# A nanobody against the helix and strand face of YhbY

The starting design was a 120-residue nanobody modelled against YhbY, a ribosome assembly RNA-binding protein from Myxococcia. It lay across a target helix, with CDR2 reaching the loops on one side and CDR3 reaching a strand on the other. All structures and binding outcomes described here were computed, not measured.

Target sequence: MAPPPRPAPPLSGNQSRHLRALAHSTKPVVQVGKNGWSAGLRAEIDAALLAHELIKVRITGEAPLDSGALAVHIAAENGAAVVQTVGHTLTVYRRHPNKPKIELPKRRQGARP

Starting nanobody: QVQLQESGGGLVQAGGSLRLSCAASGSTSRIKMMGWYRQAPGKQRELLASILSNGIIYYADSVKDRFTISRDNAKNTVYLQINSLKPEDTAVYYCNSVVQVGNFYFLQYWGQGTQVTVSS

Co-folded model of the target and the binder:
């Protein structure tokens, strides 16, 4: 059983905009159905984040939770940053610990969010 | 800032029960989820149960039929009723809160833990 993940660092507006642009053409790779949050879903999201770093999770109409509740679970249990919500799709990001694929723009020094 | 204080642990015979409490103080209005974890000697910390601010509850399969999470909003306190205890439930039990501090930005706070020891 893996330890609780470290919390994701906050994304700057710069970084969030970059990730949103990258996510625009991607399709959801994980769906949340009637069973809601589960150990199986957590594991599926973890695997998808390791494979892609930036993923979309679709919440079906049968799910007993909304995007806000899903965001809380993913942040706490997967250590992922939440990038945006569009309709019933949540976009999340987690940098791979050893083999990152996505290069984020650097934060502007002295800039305010 | 949220401070969490666990209580209710102790030594109990196998088959017994305990009620763990976690009192939250500080900036509690932004808490979105509170949960219970445990860490047994030589094992990693595991999530047992959580309750979201909207009332949605999660249980790990390992404890689903024996443990019950509940919340008293007036006291900013969550409880974990742990029944039919087995020696393998022996662990330090930790309270956790997830606080929203931005639109999509969350922080976690942890208590110091309370020891549960189940003797055979």
């Amino acid at each position: 059983m893996a330890p609780p993940p470290r919390p994701a660092p906050p994304l700057s507006g710069n970084q969030s905009r970059h990730l949103r642009a990258l996510a625009h053409s991607t399709k959801p790779v994980v769906q949340v159905g009637k069973n809601g949050w589960s150990a199986g879903l957590r594991a599926e999201i973890d695997a998808a984040l390791l494979a892609h770093e930036l993923i979309k999770v679709r919440i079906t109409g049968e799910a007993p939770l909304d995007s806000g509740a899903l965001a809380v679970h993913i942040a706490a249990e997967n250590g992922a940053a939440v990038v945006q919500t569009v309709g019933h799709t949540l976009t999340v990001y987690r940098r791979h610990p050893n083999k990152p694929k996505i290069e984020l723009p650097k934060r502007r020094q002295g800039a305010r969010p | 800032q949220v401070q969490l204080q666990e209580s209710g642990g102790g030594l109990v015979q196998a088959g017994g029960s305990l009620r763990l409490s976690c009192a939250a103080s500080g900036s509690t209005s932004r808490i979105k989820m509170m949960g219970w974890y445990r860490q047994a000697p030589g094992k990693q910390r595991e999530l047992l149960a959580s309750i979201l601010s909207n009332g949605i509850i999660y249980y790990a399969d390992s404890v689903k039929d024996r443990f019950t999470i509940s919340r008293d909003n007036a006291k900013n306190t969550v409880y974990l009723q742990i029944n039919s205890l087995k020696p393998e439930d022996t662990a330090v039990y930790y309270c956790n809160s997830v606080v929203q501090v931005g639109n999509f930005y969350f922080l976690q706070y942890w208590g110091q833990g309370t020891q549960v020891t189940v003797s055979s």

Residues are numbered sequentially along each chain, without an antibody numbering scheme. The binder's Lys32, Met33, Leu52, Val98, Phe106 and Gln108 covered the target helix from Ala69 to Ala76, and binder Tyr37 hydrogen-bonded to target Glu77. On the flanks, binder Tyr58 met target Trp37, and binder Phe104 lay on the target strand from Val82 to Gln84. Framework residues also touched the target's proline-rich N-terminus.

## The central helix and its flanks

The first trial, M33Y, replaced a CDR1 methionine that rested on target Val72 and His73. In the presence of this swap, predicted binding was diminished, so the starting design remained the baseline, the best design so far. Tyr33 kept Val72 but left His73 for target Ala76 and Glu77, hydrogen-bonding to the latter, while binder Tyr37 lost its own bond to Glu77. The rigid ring probably fitted the helix less well than a flexible methionine.

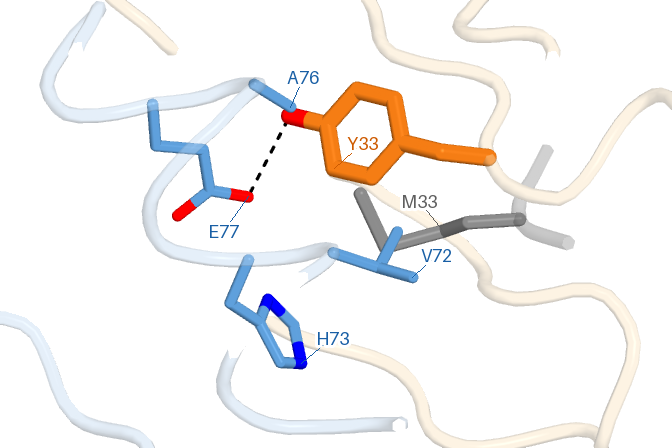
M33Y beside target Val72, His73, Ala76 and Glu77, with the old side chain gray, the new one orange and target residues blue. Only one of the repeated predictions is pictured each time, with dashes for its possible hydrogen bonds; the description keeps to bonds found in a majority of the models.

M33E+Y58D changed the same methionine and the CDR2 tyrosine lying against target Trp37 and Ser38. The predicted outcome was a large loss of affinity, and the nanobody could not be placed reliably. Burying carboxylates where nonpolar surfaces had met was probably costly, although neither swap was isolated.

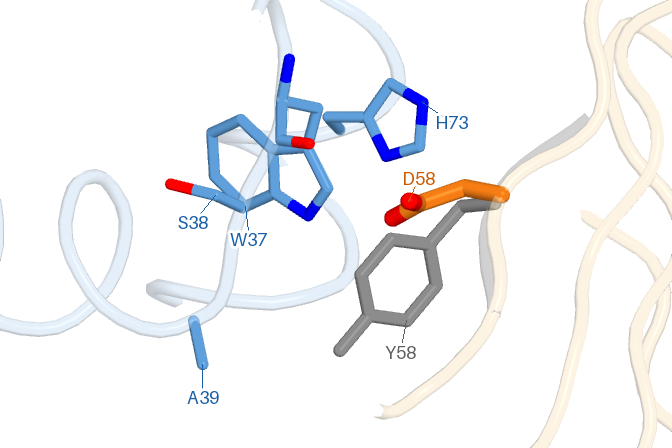
Y58D, with the variant laid onto the earlier design's pose, near target Trp37, Ser38, Ala39 and His73.

Next, Y105R+F106L was examined. In CDR3, Tyr105 had touched target Pro10, and Phe106 had covered target Ala71, Val72 and Ala75. Modelled binding was greatly diminished. Arg105 found no lasting partner and Leu106 no longer reached Ala75, suggesting that one or both rings had supplied useful packing.

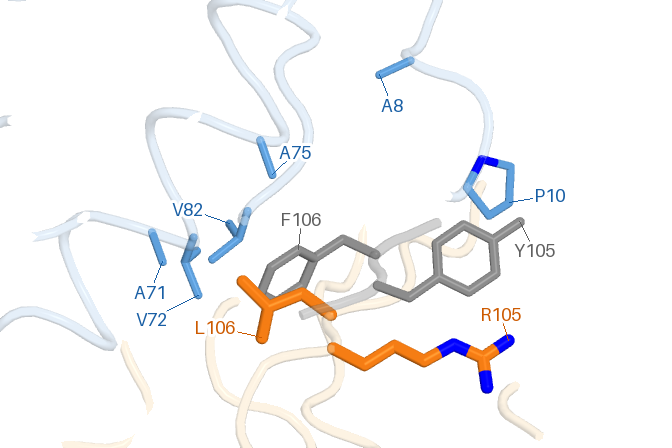
Y105R+F106L with target Ala8, Pro10, Ala71, Val72, Ala75 and Val82.

M33A cut the side chain over target Val72 and His73 back to a methyl group. The model gave severely impaired binding, with no dependable arrangement of the complex. Because this swap stood alone, it suggested that methionine filled space against the helix that alanine could not.

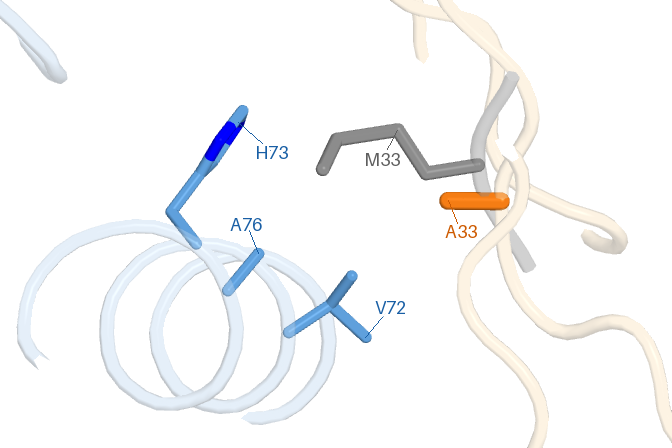
M33A with target Val72, His73 and Ala76.

## The strand and the adjoining helix

M33I+F104N altered both that helix contact and the phenylalanine on target Val82, Val83 and Gln84. For this variant, predicted affinity fell far below the baseline, and no credible binding mode emerged. Isoleucine branches near the backbone and asparagine is small and polar, so either could have spoiled the fit.

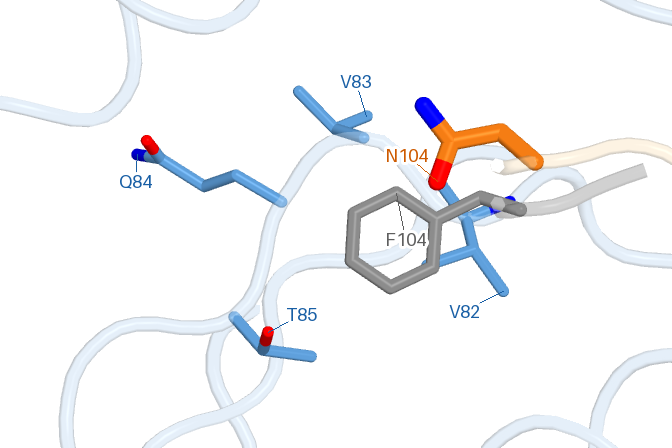
F104N with target Val82, Val83, Gln84 and Thr85.

S50N+F104R replaced the same phenylalanine along with a CDR2 serine that only grazed target His73. With these swaps, binding appeared diminished in the model. Asn50 made little contact. Arg104 lay on target Val82 and Val83 and hydrogen-bonded to the Val83 backbone, but it also approached target Arg20, whose repulsion may have outweighed the new bond.

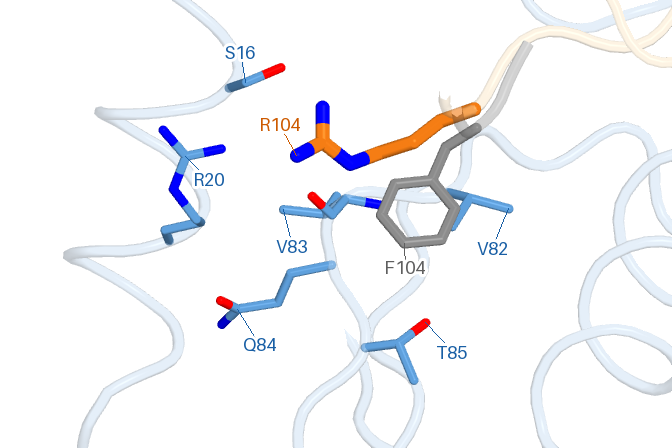
F104R with target Ser16, Arg20 and Val82 through Thr85.

F106M put a flexible chain in place of the ring over target Ala71, Val72 and Ala75. The prediction was a large loss of affinity. Met106 kept Val72 and Ala75 but lost Ala71. Alanines leave a shallow surface on a helix, and a broad ring probably covered it better than a narrow hydrophobic chain.

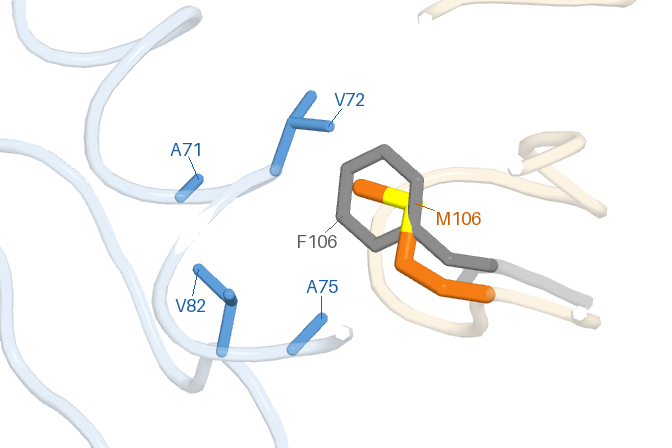
F106M with target Ala71, Val72, Ala75 and Val82.

The next trial examined M33N+F104W, placing an amide at the contact with target Val72 and His73 and a larger ring at the strand. Computed binding was sharply reduced, and the nanobody's position became uncertain. Given the M33A result, losing methionine could have been enough, so little was learned about tryptophan.

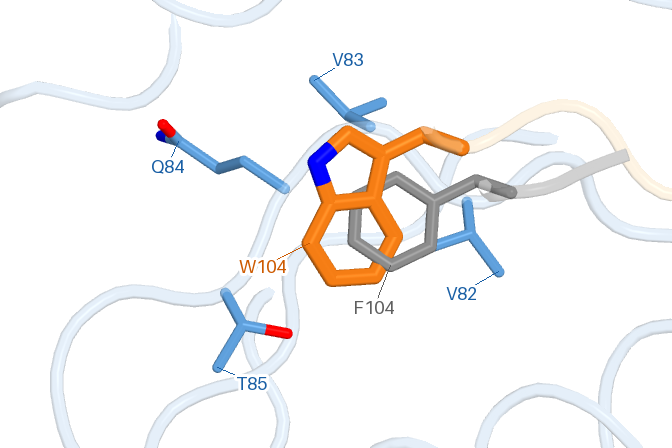
F104W with target Val82, Val83, Gln84 and Thr85.

S29G+F104Y changed a CDR1 serine with no persistent target contact and added a hydroxyl to the ring on the strand. The model gave essentially unaltered binding, and the swaps were not kept. Tyr104 retained the strand contacts and hydrogen-bonded to the backbone of target Thr85, perhaps only repaying the cost of shedding water. Framework contacts with target Pro3 and Pro4 disappeared, suggesting that they mattered little.

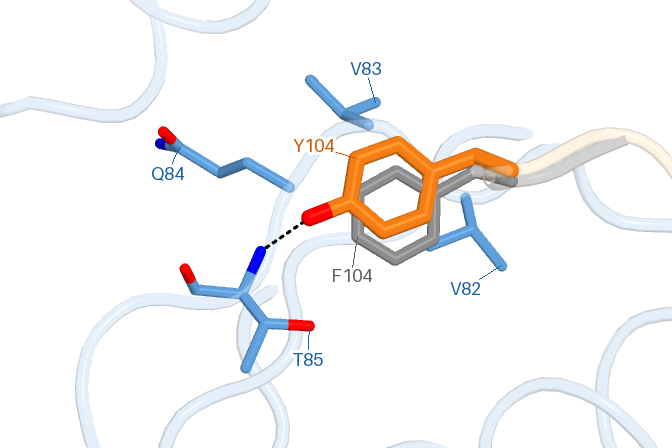
F104Y with target Val82, Val83, Gln84 and Thr85.

## The helix end and surrounding loops

Q108E put a negative charge on the CDR3 residue resting against target Ala76. Predicted affinity fell steeply relative to the baseline. Glu108 left Ala76 for target Arg6 and Pro7, forming a salt bridge with the arginine. An ion pair with a probably mobile terminus seemed a poor exchange for a neutral amide near the helix's C-terminal end, where negative charge is generally unfavorable.

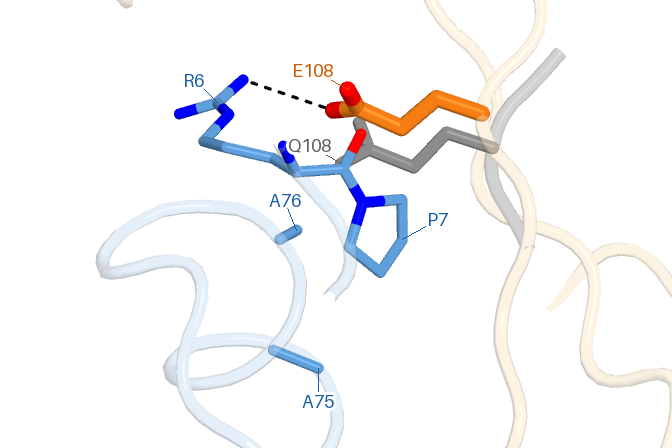
Q108E with target Arg6, Pro7, Ala75 and Ala76.

Y58R replaced the ring against target Trp37 and Ser38 with a long cationic chain. In its presence, modelled binding was greatly diminished, and no trustworthy placement was found. The result suggested that this flank depended on aromatic packing against the tryptophan.

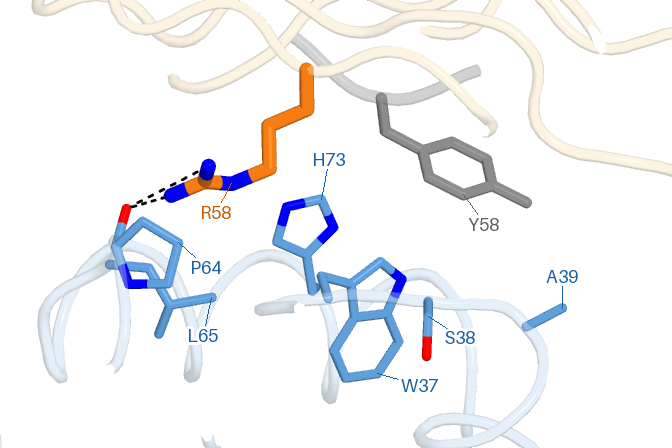
Y58R with target Trp37, Ser38, Ala39, Pro64, Leu65 and His73.

Y105P exchanged the tyrosine on target Pro10 for proline. The predicted outcome was a loss of affinity. Pro105 still touched Pro10, but elsewhere binder Tyr58 lost target Ser38, and binder Gln39 gained a hydrogen bond to the backbone of target Ala2. Proline's smaller surface or constrained backbone may have changed how the nanobody sat.

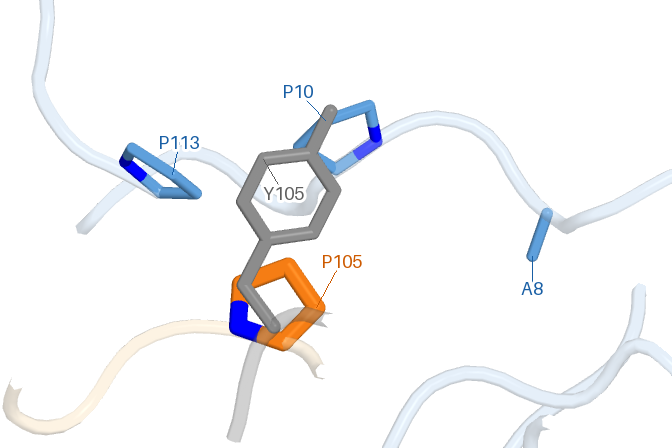
Y105P with target Ala8, Pro10 and Pro113.

Y58R+Y105I was then examined, replacing the tyrosines that met target Trp37 and Pro10, respectively. Computed binding was much weakened. Ile105 maintained the Pro10 contact, whereas Arg58 only brushed target Trp37, Pro64 and His73. Since Y58R had been damaging alone, it was the likelier cause.

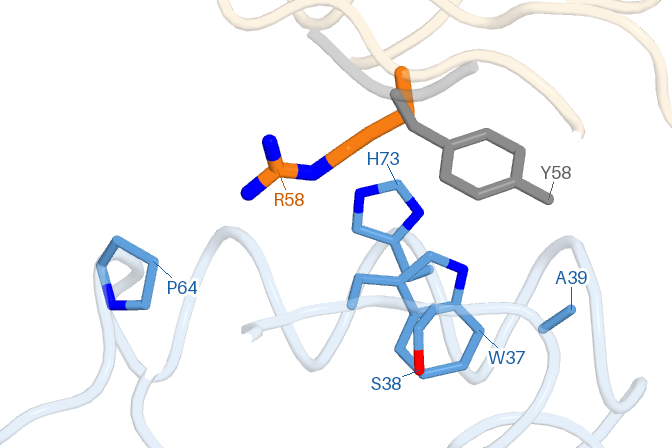
Y58R with target Trp37, Ser38, Ala39, Pro64 and His73.

## CDR3 and CDR2 across strand and helix

F104L placed a smaller aliphatic side chain where the ring had covered target Val82, Val83 and Gln84. The model gave improved binding, and this variant became the baseline. Leu104 touched Val82 and Gln84 but no longer Val83. The contacts alone did not explain the gain, though leucine may have settled against the strand with less strain.

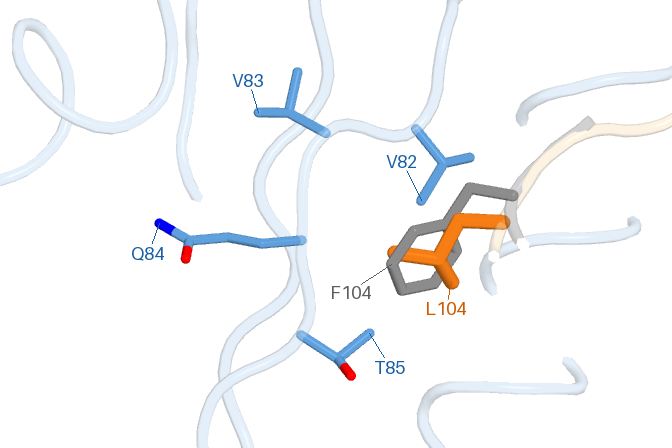
F104L with target Val82, Val83, Gln84 and Thr85.

F106K, made with Leu104 in place, replaced the ring on target Ala71, Val72 and Ala75. Predicted affinity dropped far below the new baseline, and the complex had no well-defined geometry. Lysine probably both sacrificed the flat packing surface and brought a charge onto a nonpolar patch.

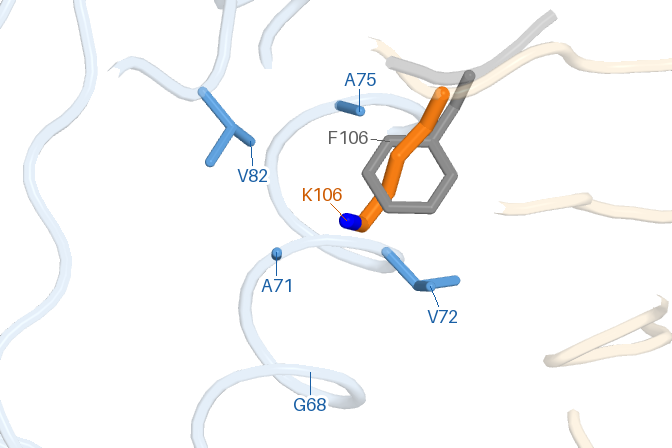
F106K with target Gly68, Ala71, Val72, Ala75 and Val82.

L52Y+F106Y added a hydroxyl to that same ring and replaced a CDR2 leucine that touched target Ala69, Val72 and His73 in the baseline. With this pair, predicted binding was enhanced, and both swaps were carried forward. Tyr106 preserved the phenylalanine's contacts, while Tyr52 lay over target Gly68, Ala69 and Val72. Binder Asn54 gained a hydrogen bond to target Asp66 and binder Tyr58 reached target His73, although binder Lys32 left Val72. The small glycine and alanine plausibly offered a flat seat for a ring, but neither swap could be credited separately.

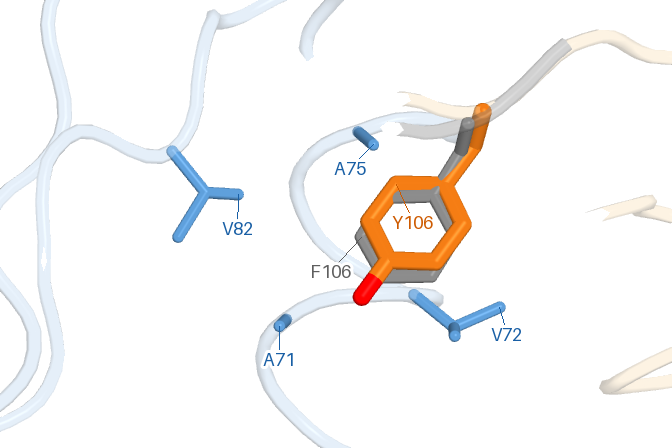
F106Y with target Ala71, Val72, Ala75 and Val82.

I57A+L104D changed a CDR2 isoleucine with no regular target partner and the leucine on target Val82 and Gln84. The prediction was a large loss of affinity, and the baseline stood. Neither new residue held a target contact, and binder Asn54 and Ile56 parted from target Asp66 and Leu65. Aspartate probably preferred water to the strand, though Ile57 may also have supported the shape of CDR2.

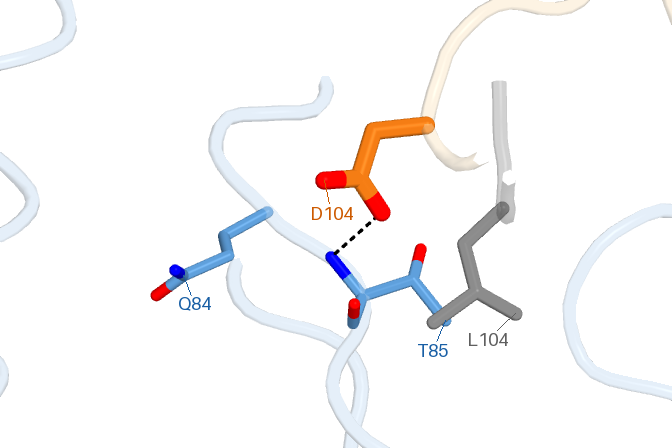
L104D, with the old binder laid onto the new pose, near target Gln84 and Thr85.

## The interface as a whole

The best design carried L52Y+F104L+F106Y. Its predicted binding was far better than that of the starting nanobody, and its interface was modelled with confidence.

Final nanobody: QVQLQESGGGLVQAGGSLRLSCAASGSTSRIKMMGWYRQAPGKQRELLASIYSNGIIYYADSVKDRFTISRDNAKNTVYLQINSLKPEDTAVYYCNSVVQVGNLYYLQYWGQGTQVTVSS

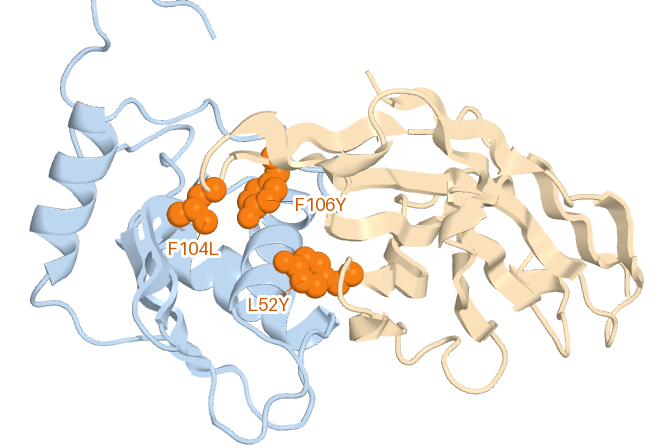
The whole final complex, with the target pale blue, the binder pale orange and the side chains changed by L52Y+F104L+F106Y as orange spheres.

The predictions favored a binder that covered the target helix around Val72 with uncharged, well-fitting side chains: a flexible methionine at position 33 and an aromatic ring at 106, with tyrosines at 52 and 106 favored as a pair. At the strand, a compact hydrophobic leucine did best at binder position 104. Around the edges, the predictions favored keeping binder Tyr58 against target Trp37, Tyr105 against target Pro10 and neutral Gln108 against target Ala76.

They argued against shrinking or enlarging the binder's Met33, removing its rings at 58, 105 or 106, and introducing charge at these contacts. A new hydrogen bond or salt bridge did not by itself signal better predicted binding on this surface, where shape and nonpolar packing appeared to count for more.